The target was subunit F of an archaeal/vacuolar-type H+-ATPase, or a domain of it. Its site combined helical surfaces and a beta strand, with hydrophobic side chains flanked by charged ones.

Target sequence: MQFYVISDNIDTRMGMRLAGIDGVVVHEEEEVRNALRNALANRSIGVILMTEKLVRLCDSFVYDIKLNRKTPLIVEIPDRHGTSQITQTISRYVSDAIGVTI

Starting nanobody (VHH): QVQLVESGGGSVQAGGSLRLSCAASGRTDSIDEYAWFRQAPGKERENVAVIDLRYGKTYYAESVKGRFTISRDNAKNTVYLQMNSLKPEDTAVYYCAARTGPLALYGPNDDAYYWGQGTQVTVSS

The two are predicted to dock like this:
């Protein structure tokens, strides 16, 4: 089971990269839709981390996944993080959300 | 703390209708999502309907879309699930759920919700 991050900002993407989590930085609704489709096509991805702004941008698609699929789990993470503790802050959010230490 | 109390469950013949109610009390001003879940015997709990207070939208699982309607009476802190065209497959314990806080989860994660006690819905052939 792999994690994947879809972020609207580079700080979140780089923080996740340091934690060994692959992902993308995107900004427009169609880019987010494509990132989600690509992640859904990869059955190794069990958890998608999405920044709050992008969940709001594509809320219909995110909820369709939530309600109609057993996998992946989509975790909404806060948009901006301070750069000094980015990796540990993101790891804490994920651990709190799914009960698994990264 | 948030407390949720469901009511309105019961038995009905296929094709019939039921309306479930969920009364919320406690610190309800911090709630940003209400949902209905159901669990049939021997199956995992599934999310069937969501009302998202942050975005003002409703969402439905494919299995109930067009038949179930989630709604809210803000003045009474009450959420409803109108269930029409009921099928035997809808037989389950139905749970009201509410979520607070900034971290939203989109998938089966029971720890993020406050839960009601559940109400039984039985649909006979």
């Amino acid at each position: 089971m792999q994690f994947y991050v879809i972020s609207d900002n580079i700080d979140t993407r780089m923080g996740m990269r340091l934690a060994g989590i692959d992902g993308v930085v995107v900004h427009e609704e169609e880019e987010v839709r494509n990132a989600l489709r690509n992640a859904l096509a990869n059955r190794s991805i069990g958890v998608i981390l999405m920044t709050e702004k992008l969940v709001r941008l594509c809320d219909s698609f995110v909820y369709d996944i939530k309600l109609n699929r057993k996998t992946p789990l989509i975790v909404e993470i806060p948009d901006r993080h301070g750069t000094s503790q980015i990796t540990q802050t993101i790891s804490r959010y994920v651990s709190d959300a799914i009960g698994v230490t990264i | 703390q948030v407390q949720l109390v469901e009511s309105g469950g019961g038995s009905v013949q296929a094709g019939g209708s039921l309306r479930l109610s969920c009364a919320a009390s406690g610190r309800t001003d911090s709630i940003d999502e209400y949902a209905w879940f159901r669990q049939a015997p021997g199956k995992e709990r599934e999310n069937v309907a969501v009302i998202d207070l942050r975005y003002g939208k409703t969402y439905y699982a494919e299995s109930v879309k067009g038949r179930f309607t989630i709604s809210r009476d803000n003045a009474k802190n009450t959420v409803y699930l109108q269930m029409n065209s009921l099928k035997p497959e809808d037989t389950a314990v139905y749970y009201c759920a509410a979520r607070t806080g900034p971290l939203a989860l989109y998938g089966p994660n029971d720890d993020a919700y406050y839960w009601g006690q559940g109400t039984q819905v039985t649909v006979s052939s």

All structures and binding effects described here were computed, not measured. Numbering runs sequentially along each chain, without an antibody scheme, and residues belong to the binder unless marked as the target's.

At the start, CDR1 and CDR2 faced the helical surface around target D59, Y63 and K66, while CDR3 paired with the strand at target I74 and E76. Each round modified the best design so far, called the parent sequence.

Once Y106R was made in round 1, the predicted interaction stayed about as strong, and the parent sequence was retained. In CDR3, Y106 had nestled among target V55, V62, Y63, K66 and I74, hydrogen bonding to the target's I74 backbone and E76. Arginine instead bonded to the backbone of target K66 and R69, and the backbone pairing with target E76 shifted from A104 to L103. This alternative arrangement may have offset the lost packing.

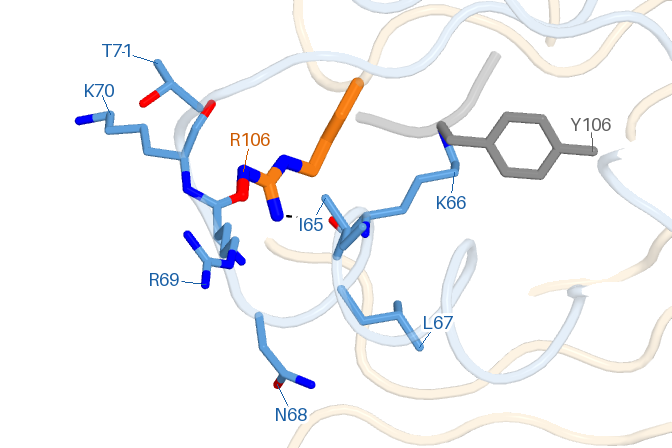
Y106R near target K66 and R69, with the old binder laid onto the new pose, the old side chain gray, the new one orange and target residues blue. Each close-up shows one of several predicted models, with close polar atoms joined by dashes; only those that persist from model to model count as bonds in the text.

In round 2, L105I/Y113Q moved modelled binding upward, and both CDR3 replacements were carried forward. L105 had rested on target V75, whereas isoleucine met target Y93 and A97, a plausible home for a branched hydrophobic side chain. Q113 gave up the tyrosine's hydrogen bond to target K66. Neither replacement could be credited alone.

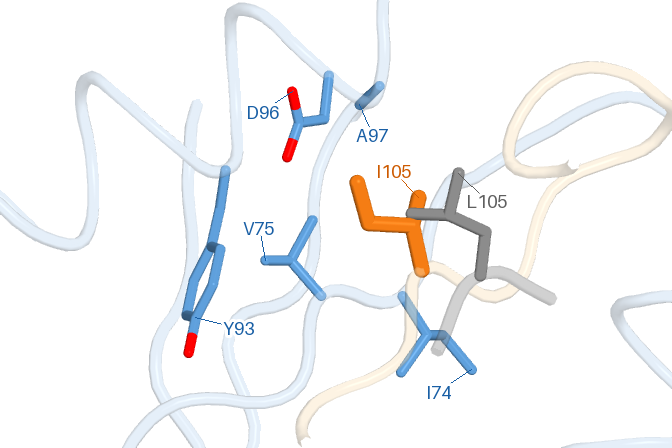
L105I among target V75, Y93 and A97.

Round 3's R54Y/P108A made for a worse predicted binder and was dropped. R54 in CDR2 had formed a salt bridge with target E76, and P108 in CDR3 had leaned on target K70. Neither new residue found a lasting partner, so either loss could have mattered.

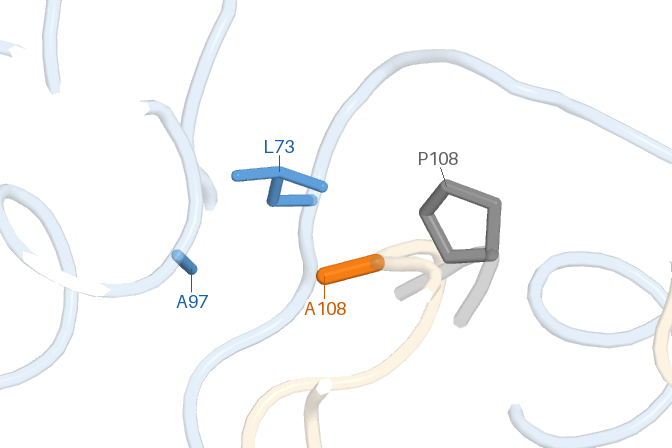
P108A near target L73 and A97, with the old binder laid onto the new pose.

With Y55L in round 4, the parent sequence was predicted to be outperformed, and leucine was kept. Both side chains at this CDR2 position lay against target R56, while nearby D52 gained packing against target Y63. The smaller leucine may have let the loop settle more closely against the helix.

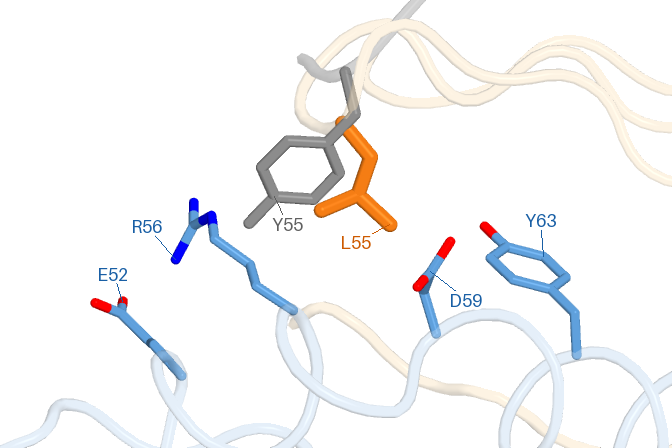
Y55L beside target R56, D59 and Y63.

In terms of predicted binding, round 5's Y59K/D111R was a large step backward and was discarded. Y59 in CDR2 had hydrogen bonded to target D59 and pressed against target D59 and Y63; D111 in CDR3 had only grazed target K66. The variant could not be placed reliably, leaving loss of the aromatic ring a plausible but unproven cause.

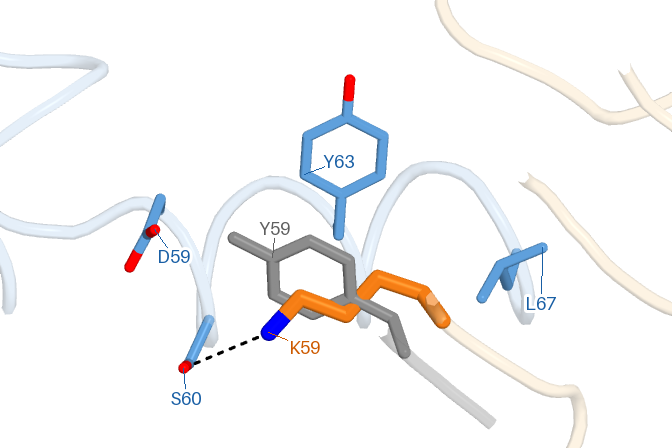
Y59K near target D59, S60 and Y63.

Round 6 looked at L103M/Y106L in CDR3. The predicted call was reduced binding, so the parent sequence stood. Methionine preserved the contact of L103 with target Y93, but L106 merely brushed target K66, losing the tyrosine's extensive packing and hydrogen bonds. That made position 106 the likelier cause.

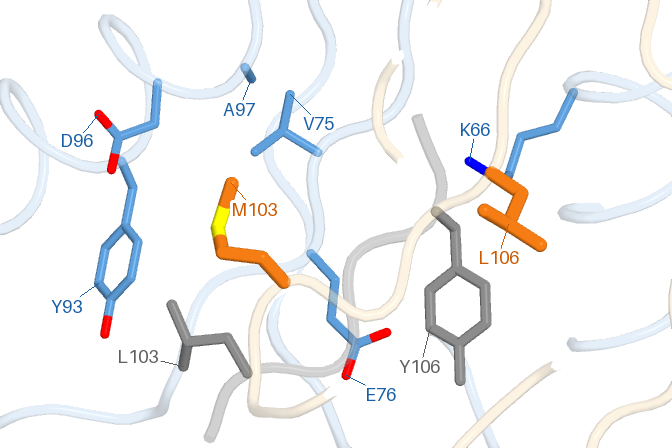
L103M/Y106L near target K66, E76 and Y93, with the old binder laid onto the new pose.

Once R54W/Y59V was made in round 7, the predicted interaction was severely undermined, and the pair was rejected. It removed two CDR2 features: the charge that paired with target E76 and the phenol that engaged target D59 and Y63. No dependable pose emerged to show what the new residues did.

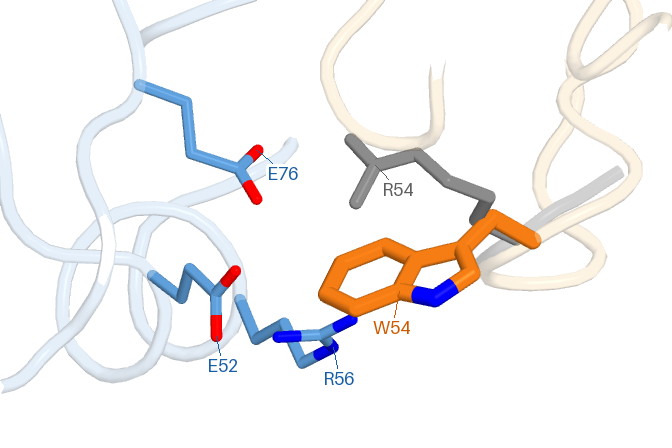
R54W near target E52, R56 and E76, with the variant laid onto the earlier pose.

Per the model, binding after K57Y/G107N in round 8 moved sharply downward, and neither replacement was kept. K57 in CDR2 had made a salt bridge with target D59, while G107 in CDR3 had lightly touched target K66 and L73. The variant's placement was uncertain, but lost charge pairing or a side chain where the loop needed glycine could have been responsible.

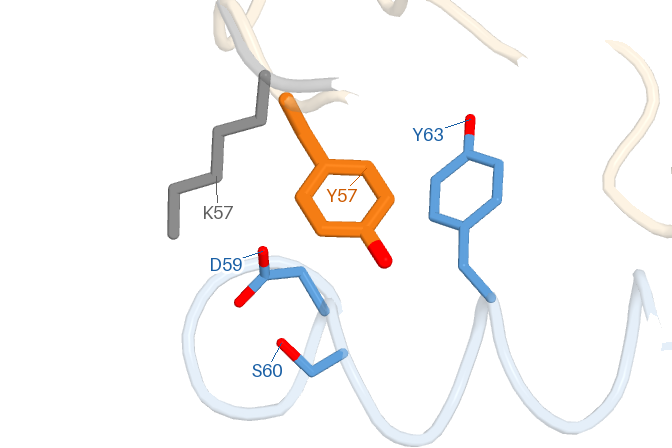
K57Y near target D59, S60 and Y63, with the variant laid onto the earlier pose.

Against the target, round 9's A104Y made for a better predicted binder and entered the parent sequence. Like alanine, tyrosine at this CDR3 position lay against target E76 and paired with its backbone. Elsewhere, D110 gained a salt bridge with target K66. The benefit may have been indirect, since the contacts at position 104 did not explain it.

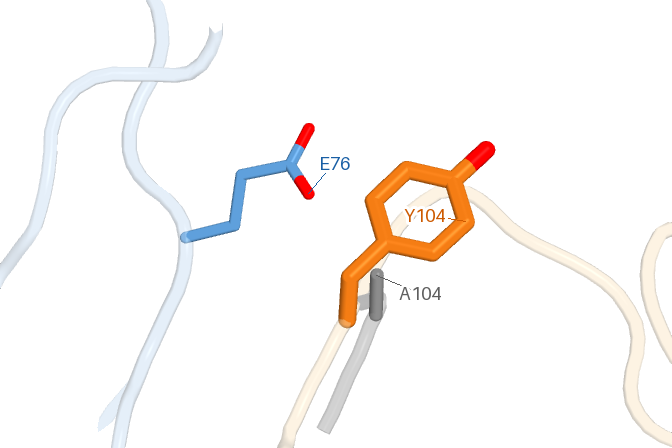
A104Y beside target E76.

With D111S in round 10, the parent sequence was roughly matched in predicted binding and stayed in place. Aspartate had held no stable contact, and serine only skimmed target K66. The salt bridge from D110 to target K66 disappeared as one formed between framework E44 and target K70, perhaps an even trade.

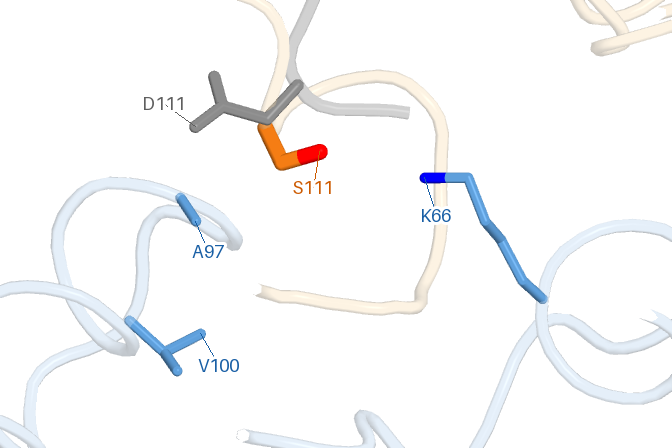
D111S near target K66, A97 and V100.

For predicted binding, round 11's Y106F was a step backward and was not adopted. Phenylalanine retained the ring's packing and the backbone bond to target I74, but lost the hydrogen bond to target E76. Because only a hydroxyl was removed, this suggested that a ring seated here benefited from a polar tip reaching the target's glutamate.

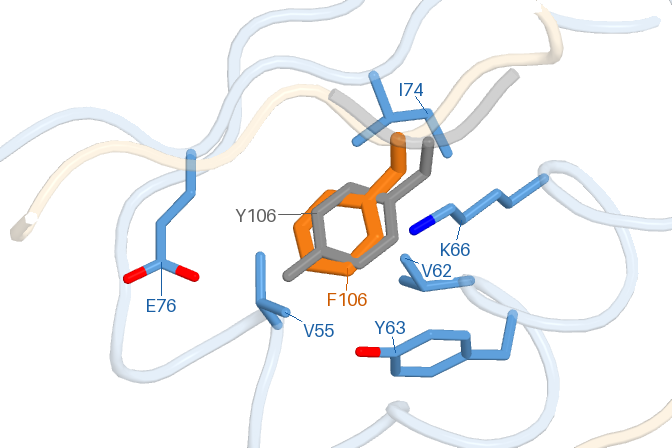
Y106F among target V55, V62, Y63, K66, I74 and E76.

Round 12 examined P108L/D111R, which was predicted to reduce binding and was set aside. Leucine exchanged the proline's contact with target K70 for target L73, and arginine newly reached target A97 and I98. Meanwhile, D110 lost its salt bridge to target K66, and L55 its contact with target D59. Those losses may have outweighed the additions.

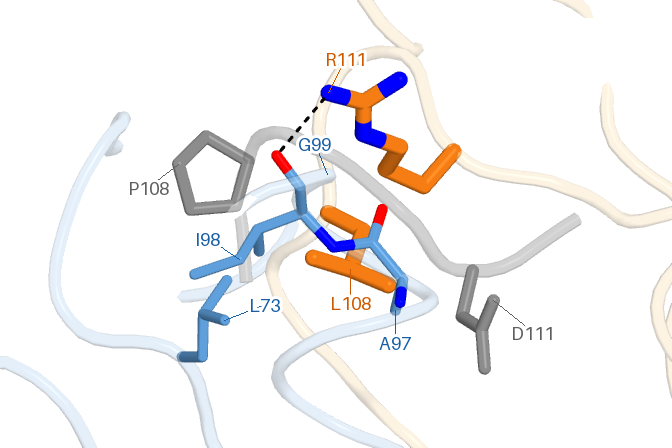
P108L/D111R near target L73, A97 and I98, with the old binder laid onto the new pose.

Once Y104P/Y106W was made in round 13, the modelled interaction was greatly weakened, and the parent sequence remained. Both backbone bonds to the strand, at target E76 and I74, vanished. P104 made only glancing contact, and W106 lay on target L73, away from the tyrosine's former partners. Proline lacks a backbone NH to donate, and tryptophan may have been too bulky, though their effects were not separated.

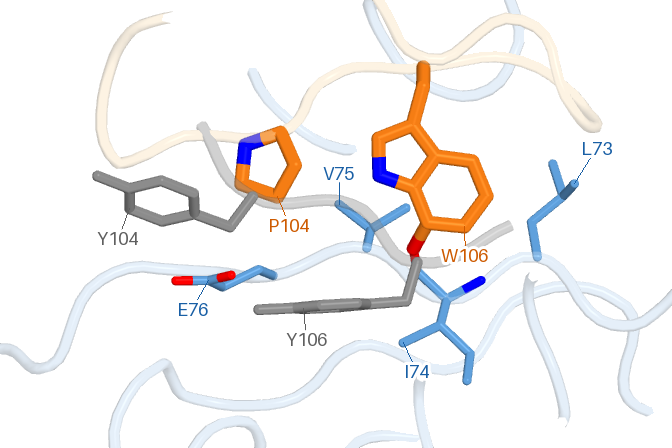
Y104P/Y106W along target L73 to E76, with the old binder laid onto the new pose.

In round 14, G107D sent computed binding steeply downward and was rejected. Neither residue made much direct contact, yet Y104 lost its backbone bond to target E76, I105 its contact with target A97, and Y106 its contact with target V55. Glycine probably allowed a loop shape that seated its neighbours, which would also fit round 8.

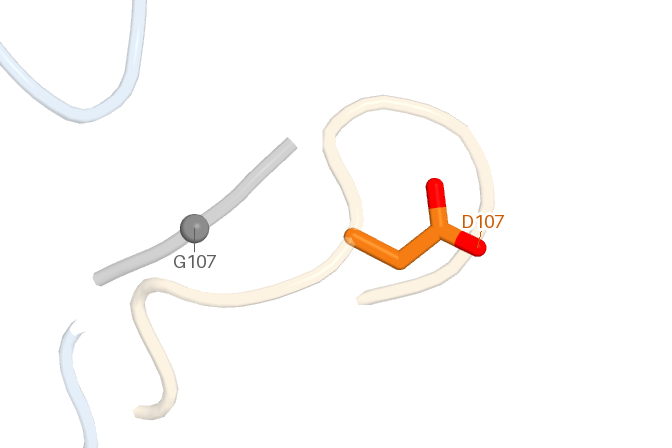
G107D, with the old binder laid onto the new pose and no target residue close enough to draw.

Round 15's P108G/D110E in CDR3 made for a better predicted binder and was carried forward. P108 had touched target K70 and D110 had paired with target K66, whereas both new residues only brushed target L73. However, E44 and D111 now formed salt bridges with target K70 and K66, respectively, and L103 reached target V75. The pair may have helped by letting the loop rearrange.

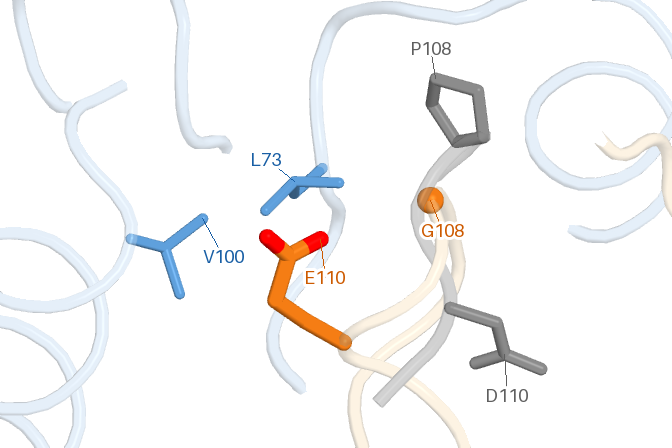
P108G/D110E near target L73 and V100, with the old binder laid onto the new pose.

In terms of expected binding, round 16's Y59D/Y104R was a major setback and was discarded. The tyrosines had engaged the helix at target D59 and Y63 and the strand at target E76. No trustworthy pose was obtained, although an aspartate facing target D59 would be expected to repel it.

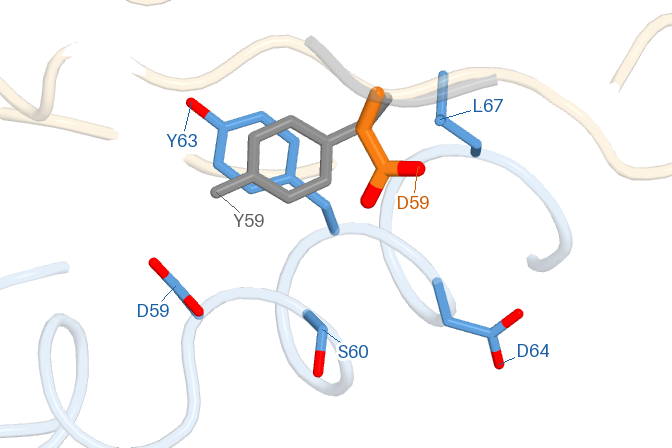
Y59D near target D59, Y63 and D64.

With D111S/A112Y in round 17, the parent sequence remained by far the better predicted binder. Serine surrendered the salt bridge to target K66, while Y112, replacing a CDR3 alanine without lasting contacts, lay against that lysine and hydrogen bonded to it. D111S had been neutral in round 10, before D111 held the bridge, so either its new role or the added bulk at 112 could explain the drop.

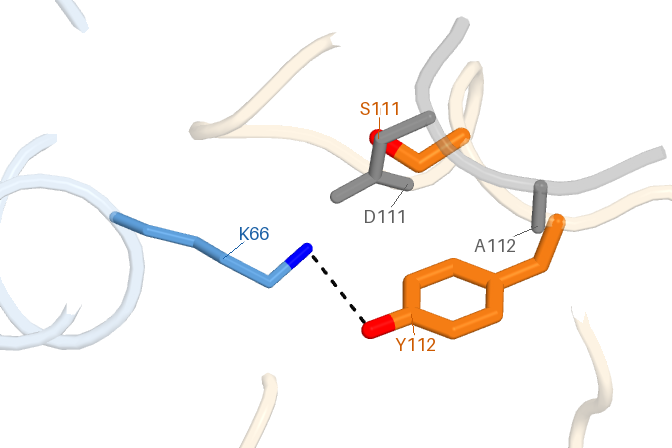
D111S/A112Y beside target K66.

The best design was that of round 15, carrying Y55L/A104Y/L105I/P108G/D110E/Y113Q. It was predicted to bind far better than the starting nanobody, with a confidently modelled interface.

Final sequence: QVQLVESGGGSVQAGGSLRLSCAASGRTDSIDEYAWFRQAPGKERENVAVIDLRLGKTYYAESVKGRFTISRDNAKNTVYLQMNSLKPEDTAVYYCAARTGPLYIYGGNEDAQYWGQGTQVTVSS

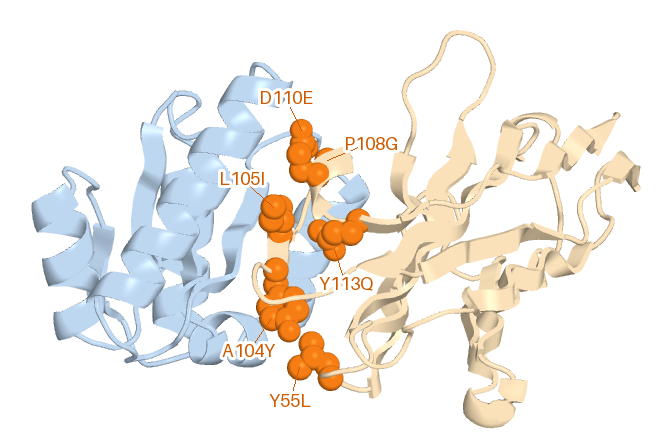
The final complex, with the target pale blue, the binder pale orange and side chains that differ from the start as orange spheres.

Overall, the predictions favored a CDR3 that paired with the target strand through the backbones of positions 104 and 106. Tyrosine suited both, with Y106 supplying a ring for the hydrophobic patch and a hydroxyl for target E76; only arginine matched it, in an early and different arrangement. Hydrophobic L103 and I105 covered target Y93, and glycine was preferred at 107, as was G108 together with E110.

Along the helix, the predictions favored leucine at 55 and tyrosine at 59, though Y59 was only ever replaced alongside another residue. Complementary charges completed the interface: R54 with target E76, K57 with target D59, E33 and D111 with target K66, and E44 with target K70. The predictions argued against disrupting the strand pairing, adding a side chain at 107, removing the ring at 59, or giving up salt bridges without forming others.